# Designing a minibinder against Aquirufa methylated-DNA--[protein]-cysteine S-methyltransferase

The target is methylated-DNA--[protein]-cysteine S-methyltransferase from Aquirufa.

Target sequence: MPNSEFYFSSPIGILRVELADAGLRSCSFVEVEESEKNFHSVEIQLIKEILETYFKTGILQEYQIDPSVGTLFQQKVWAALREIPTGTTATYAEIAKRLEMPKGAQAVGNANGQNPILLFHPCHRVIGSTGKLVGYSGGLWRKEWLLAKEGATLF

Starting minibinder: SLADYPYPREDILAAARRLARMIRRRRAHPSGSRARRRRARRADRRHVRTIERLMRANGISLDEV

Predicted structure:
């Protein structure tokens, strides 16, 4: 089956989501919805309900991630992100230490920034060692919004 | 709601089979903290209930998955 895609209108912009048989492949903010490419399926409706609940409550119910997305290292970093509870944050160095790479904060930061599946890989929960919001592929204002929605303390 | 939308039979079966494969794969290769695994199991149960409801509303037997 070919990959499916759909668009979701959120309080902070339009999300484009890609889905394959094995799970989510991408989730990113876009400027314009391409409604001709919207698919309708059972899984798409389930994911839309997950997103609706997240934007109402700050709680994102888990959904399967396509295991073929990303390099092995990227997948290790993104898996570690999913261990960060909503309402909390971790530093790049803390993630690197968890991966047994105590000098790997830059490599973790690069993999974090290459995250193709926003929200479901919670890269917005990773911050700099001083508590600063260093970067976010959706823009720092969205990162700040998401952390506030989740009840995380911002510096 | 999902129950009110007329999904094609093959789409419902495909969704049920994908969900079953995803759950089997996850259980065969468990990862993450105890708390994260608990959250994942809760999400699985919710998705299973939703899919089963949709199958019943469309006359699809659970044996077909």
């Amino acid at each position: 089956m070919p990959n499916s895609e759909f668009y979701f209108s959120s309080p902070i912009g339009i999300l484009r989501v890609e889905l394959a048989d094995a799970g989510l492949r991408s989730c990113s903010f876009v400027e314009v919805e391409e409604s001709e490419k919207n698919f309708h399926s059972v899984e798409i409706q389930l994911i839309k309900e997950i997103l609706e609940t997240y934007f109402k409550t700050g709680i994102l119910q888990e959904y399967q991630i396509d295991p073929s997305v990303g390099t092995l290292f990227q997948q290790k970093v993104w898996a570690a992100l999913r261990e960060i509870p909503t309402g909390t944050t971790a530093t790049y160095a803390e993630i690197a230490k968890r991966l047994e790479m105590p000098k790997g904060a830059q490599a973790v930061g690069n993999a974090n920034g290459q995250n193709p599946i926003l929200l479901f890989h919670p890269c917005h929960r990773v911050i700099g060692s001083t508590g600063k919001l260093v970067g976010y592929s959706g823009g720092l204002w969205r990162k700040e919004w998401l952390l506030a929605k989740e009840g995380a303390t911002l510096f | 709601s999902l129950a009110d939308y007329p999904y094609p039979r093959e789409d419902i079966l495909a969704a049920a089979r994908r969900l079953a494969r995803m759950i089997r794969r996850r259980r065969a290769h468990p990862s993450g903290s105890r708390a994260r695994r608990r959250r994942a199991r809760r999400a699985d149960r919710r998705h299973v209930r939703t899919i089963e409801r949709l199958m019943r509303a469309n006359g699809i037997s659970l044996d077909e998955v």

All structures and binding effects described here are computed, not measured.

## The N-terminal loop and first helix

Round 1 applies p.Tyr7Leu + p.Ile51Asp to the starting design, the initial template, and predicted binding is greatly reduced. Binder Tyr7, in the N-terminal loop, rests against target Ser41 and Val42, while Ile51, in the second helix, grazes target Val42 and Leu46. The variant has no reliable pose. Losing the ring could be responsible, as could placing a charge beside nonpolar side chains.

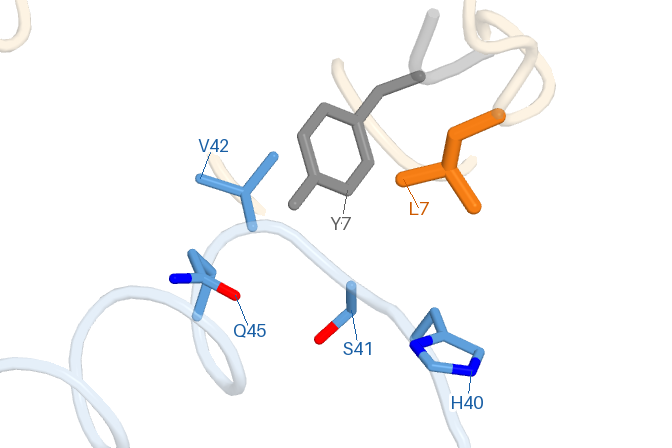
The p.Tyr7Leu change near target Ser41, Val42 and Gln45, overlaid on the template's pose, with the old side chain gray, the new one orange and target residues blue. Here and below, any dashes link polar atoms that lie close in one sampled model; the description keeps to bonds found in a majority of the models.

In round 2, p.Arg25Pro is predicted to be deleterious. Binder Arg25 only brushes target Ala22, yet with proline the complex cannot be modelled with confidence. Proline lacks the backbone NH needed for helical hydrogen bonding, so it may distort the first helix.

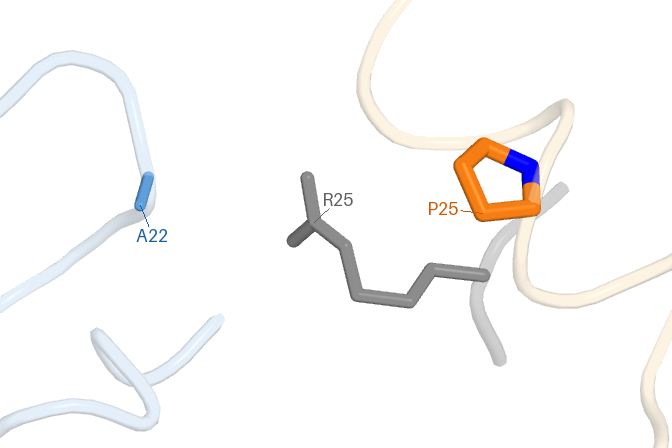
The p.Arg25Pro change beside target Ala22.

Round 3 combines p.Arg18Phe + p.Arg39Ser, giving a much poorer predicted binder. In the template, Arg18 of the first helix lies against target Met1 and Asp21 and forms salt bridges with Asp21 and Glu43. Binder Arg39, in the second helix, makes only glancing contact with target Glu62 and Arg82. No dependable pose emerges. Phenylalanine cannot pair with acidic residues, which makes position 18 the likelier cause, although the changes are not separated.

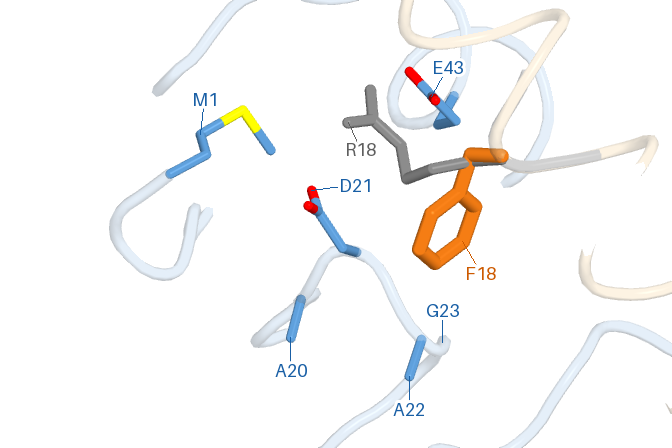
The p.Arg18Phe change near target Met1, Asp21 and Glu43, overlaid on the template's pose.

With p.Arg25Phe in round 4, predicted binding is essentially unchanged. The faint contact with target Ala22 goes, and the ring finds no lasting partner. The arginine thus seems dispensable, supporting the idea that proline's problem lies in the backbone. The starting design remains the template.

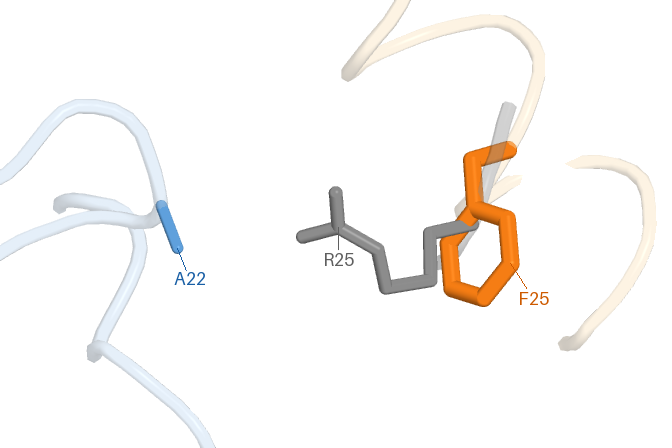
The p.Arg25Phe change beside target Ala22.

## The second helix

Round 5 tests p.Arg46Ile, which is predicted to be neutral and is not kept. Binder Arg46 both leans on target Gln61 and hydrogen-bonds to it, whereas isoleucine retains only the packing. The bond apparently adds little, perhaps because water can satisfy these polar groups just as well.

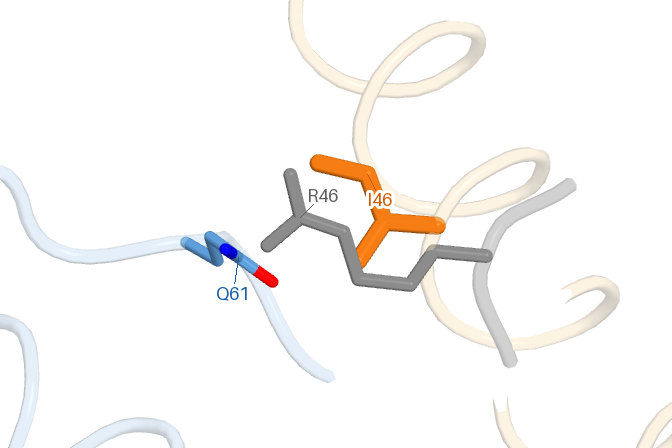
The p.Arg46Ile change next to target Gln61.

For p.Thr50Leu + p.Leu54Glu in round 6, the predicted effect is positive. Binder Leu50 packs against target Leu46 as threonine did, but offers a larger, wholly nonpolar side chain. Binder Glu54 gives up leucine's contact with target Val42, and elsewhere binder Arg18 settles against target His40. A better hydrophobic match at position 50 is a plausible explanation, though this round cannot assign credit. Both changes enter the template.

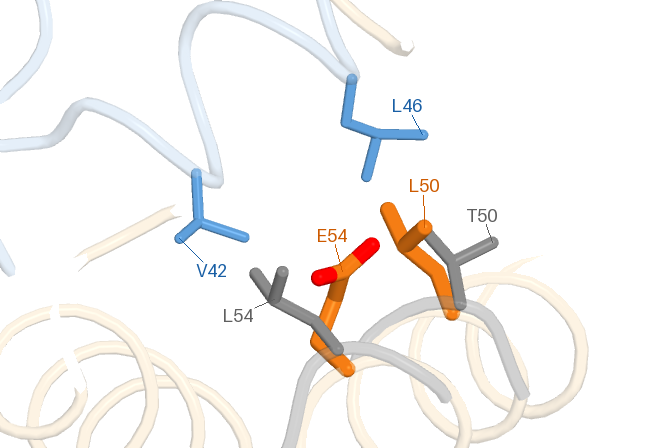
The p.Thr50Leu and p.Leu54Glu changes with target Val42 and Leu46.

## Around target Val42 and Gln64

Round 7 introduces p.Tyr7Phe + p.Met22Tyr, and the variant is predicted to bind more tightly. Binder Phe7 keeps the contacts with target Ser41 and Val42 and adds Gln45, suggesting that the ring is useful without its hydroxyl. In the first helix, Met22 touches target Ala22 and Gln64, while its replacement touches only Gln64. Binder Arg26 also loses its hydrogen bond to that glutamine. Either change could account for the net gain, and the pair is carried forward.

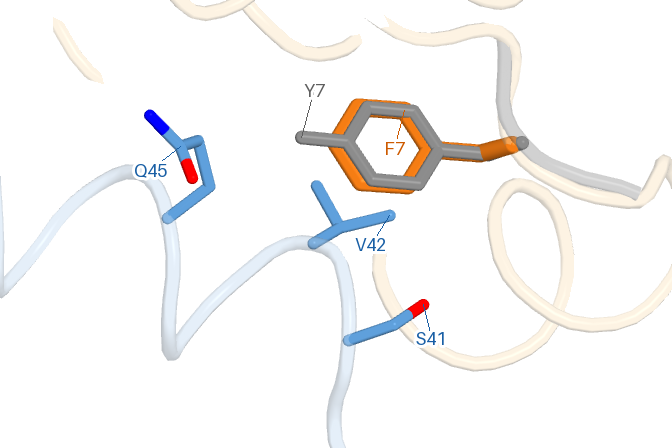
The p.Tyr7Phe change against target Ser41, Val42 and Gln45.

The changes in round 8, p.Ile12Leu + p.Ala15Glu, are predicted to be strongly deleterious. Both lie in the first helix, where Ile12 skims target Val42 and Ala15 sits directly against it. The variant cannot be placed reliably. Isoleucine to leucine is conservative, so suspicion falls mainly on the glutamate, which would put bulk and charge in a snug nonpolar spot near target Glu43.

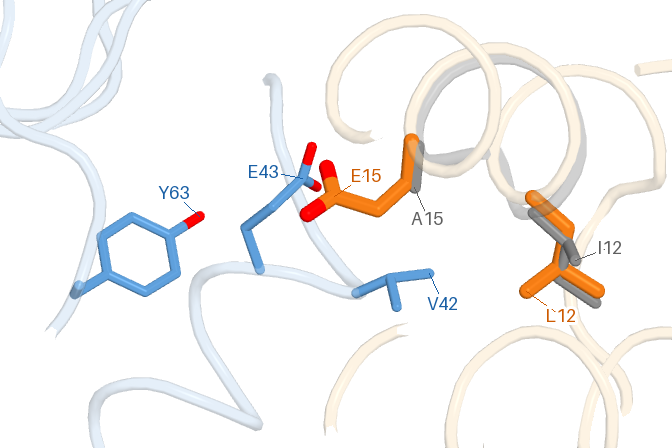
The p.Ile12Leu and p.Ala15Glu changes near target Val42, Glu43 and Tyr63, overlaid on the template's pose.

Round 9 makes the single change p.Tyr22Phe, and predicted binding is improved. Where tyrosine reaches only target Gln64, phenylalanine also packs against Asp21 and Ala22. Binder Arg26 recovers its hydrogen bond to Gln64, and binder Arg18 regains a salt bridge to Asp21. Removing the hydroxyl probably lets the ring seat more closely, to its neighbours' benefit. Phe22 joins the template.

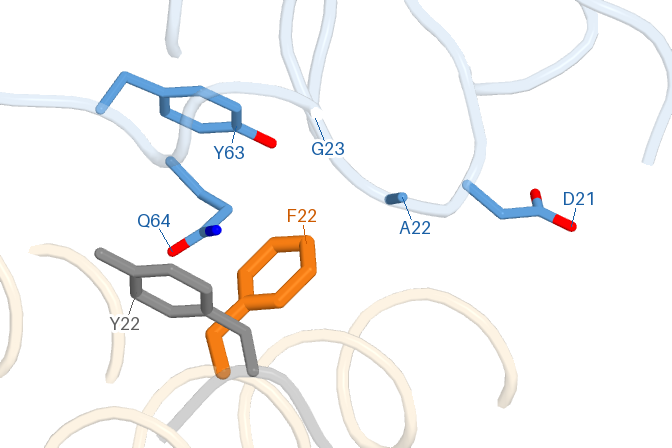
The p.Tyr22Phe change among target Asp21, Ala22 and Gln64.

## Charged and nonpolar contacts across the site

In round 10, p.Arg18His + p.Leu50Ser yields a poorer predicted binder. The template's Arg18 contacts target Asp21, His40 and Glu43, and its Leu50 covers target Leu46. The variant adopts a different pose: His18 lies against target Trp141, Glu144 and Trp145, hydrogen-bonding to Glu144, while Ser50 hardly reaches target Val30, Glu31 and Arg142. Histidine is shorter than arginine and mostly uncharged, and serine is small and polar, so both changes may loosen the hold on the original site.

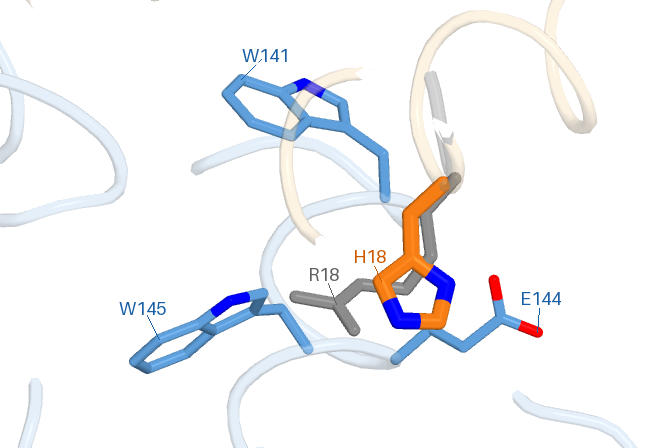
The p.Arg18His change with target Trp141, Glu144 and Trp145, the template overlaid on the variant's pose.

Predicted binding is sharply reduced by p.Phe7Gln in round 11. The binder's ring spans target Ser41, Val42 and Gln45, but glutamine holds no steady contact at all. Because this change is made alone, it shows that position 7 matters to the prediction. A flexible polar side chain seems unable to replace a broad aromatic face.

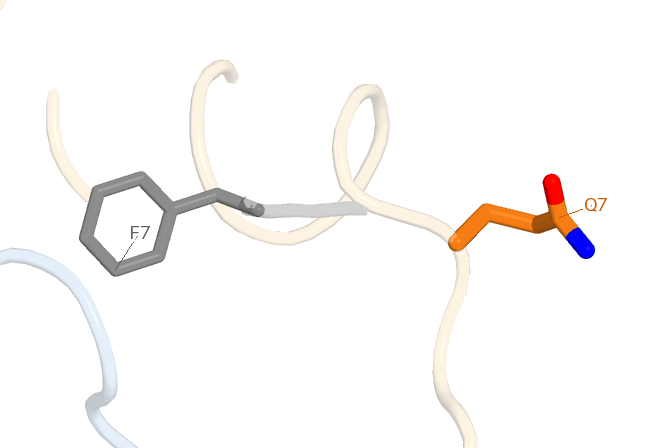
The p.Phe7Gln change, with the template overlaid on the variant's pose and no target residue near enough to draw.

Round 12 brings p.Arg39Asn, whose predicted effect is negligible. In the current template, binder Arg39 forms a salt bridge with target Glu62 and a hydrogen bond to the backbone of target Arg82. Asparagine keeps just a slight touch on Glu62. The contacts do not explain why this costs so little, and the template retains arginine.

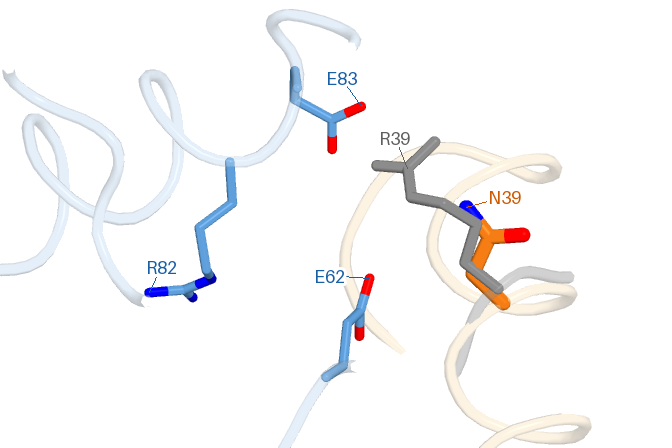
The p.Arg39Asn change near target Glu62, Arg82 and Glu83.

The round 13 variant, p.Phe22Met + p.Leu50Ser, is predicted to bind far more weakly. It removes the binder's ring from target Asp21, Ala22 and Gln64 and its leucine from target Leu46, leaving no trustworthy pose. Methionine is compatible with this site in the starting design, whereas Ser50 also appears in the unfavorable round 10. That points toward the serine, or toward weakening both patches at once, but serine is never tested alone.

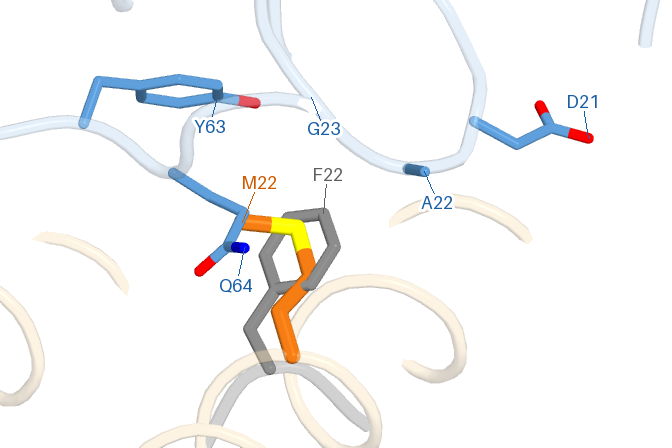
The p.Phe22Met change near target Asp21, Ala22 and Gln64, overlaid on the template's pose.

## Near target Gln61, Ser41 and Val42

Round 14 reverses a charge with p.Arg46Glu and is predicted to be neutral. Like isoleucine earlier, glutamate packs against target Gln61 without arginine's hydrogen bond. Positive, negative and nonpolar side chains all fare similarly, so binder position 46 appears permissive. Arginine stays in the template.

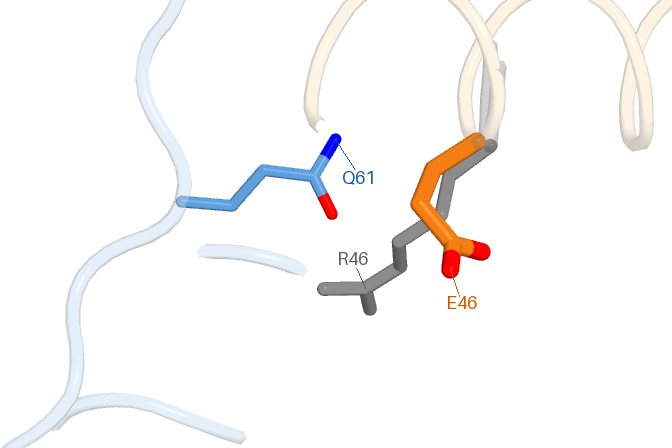
The p.Arg46Glu change next to target Gln61.

For p.Asp11Ala + p.Gly32Ser in round 15, the predicted effect is strongly negative. Binder Asp11, in the first helix, hydrogen-bonds to target Ser41, and Gly32, in the loop between the helices, lightly touches target Glu83. No convincing pose is found for the variant. Alanine cannot make the side-chain bond, and serine may disfavor a loop shape that glycine allows. Either could explain the loss.

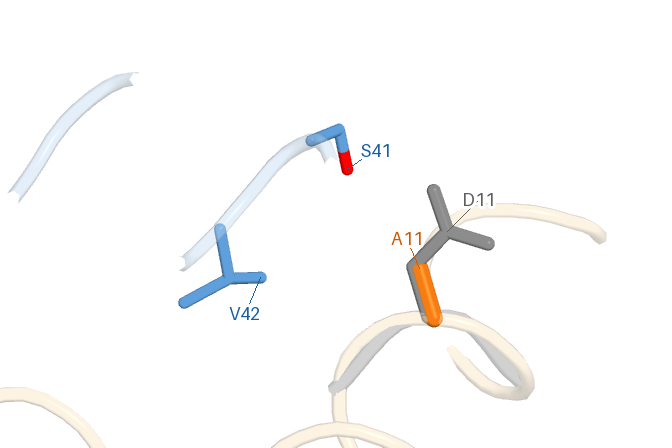
The p.Asp11Ala change near target Ser41 and Val42, overlaid on the template's pose.

Round 16 applies p.Glu54Leu, which is predicted to be beneficial and is kept. Binder Glu54 has no persistent target contact, while leucine lightly touches target Val42. So small a contact may not be the whole explanation, but a nonpolar residue suits this neighbour better than a charged one. Restoring the original leucine also suggests that the gain in round 6 comes from Leu50, in spite of Glu54.

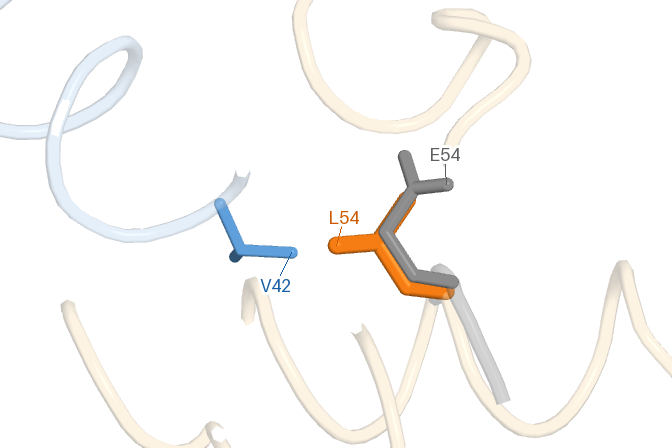
The p.Glu54Leu change beside target Val42.

## What the target wants from a binder

The best design is the product of round 16, which differs from the start by p.Tyr7Phe + p.Met22Phe + p.Thr50Leu. It is a far better predicted binder, with a confidently modelled interface.

Final sequence: SLADYPFPREDILAAARRLARFIRRRRAHPSGSRARRRRARRADRRHVRLIERLMRANGISLDEV

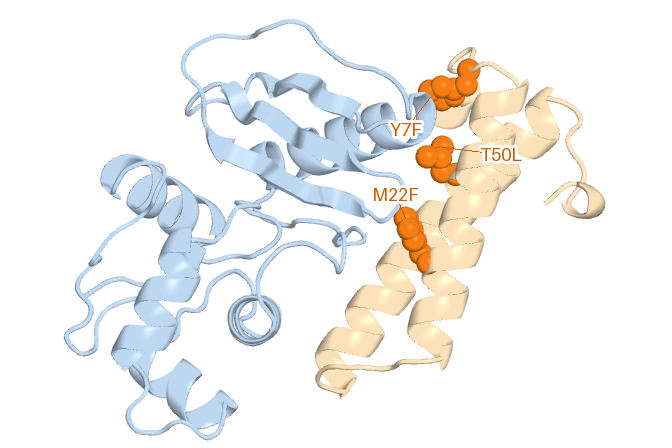
The final complex, with the target pale blue, the binder pale orange and the side chains that differ from the start as orange spheres.

The predictions favor nonpolar cover over target Val42 and Leu46: an aromatic ring at binder position 7, leucine at 50 and 54, and probably a small residue at 15. At binder position 22, they prefer phenylalanine to tyrosine against target Asp21, Ala22 and Gln64.

Among polar residues, binder Arg18 looks worth keeping opposite target Asp21 and Glu43, as does Asp11 opposite target Ser41, though neither is changed alone. Binder Leu2, Arg26, Ser33, Arg36, Ala43 and His47 also make contact but go untested. Positions 25, 39 and 46 tolerate substitution with no predicted gain.

The predictions argue against glutamine at binder position 7, proline at 25 and glutamate at 54. On the weaker evidence of paired changes, they also discourage serine at 50, acidic residues at 15 or 51, and replacing Gly32.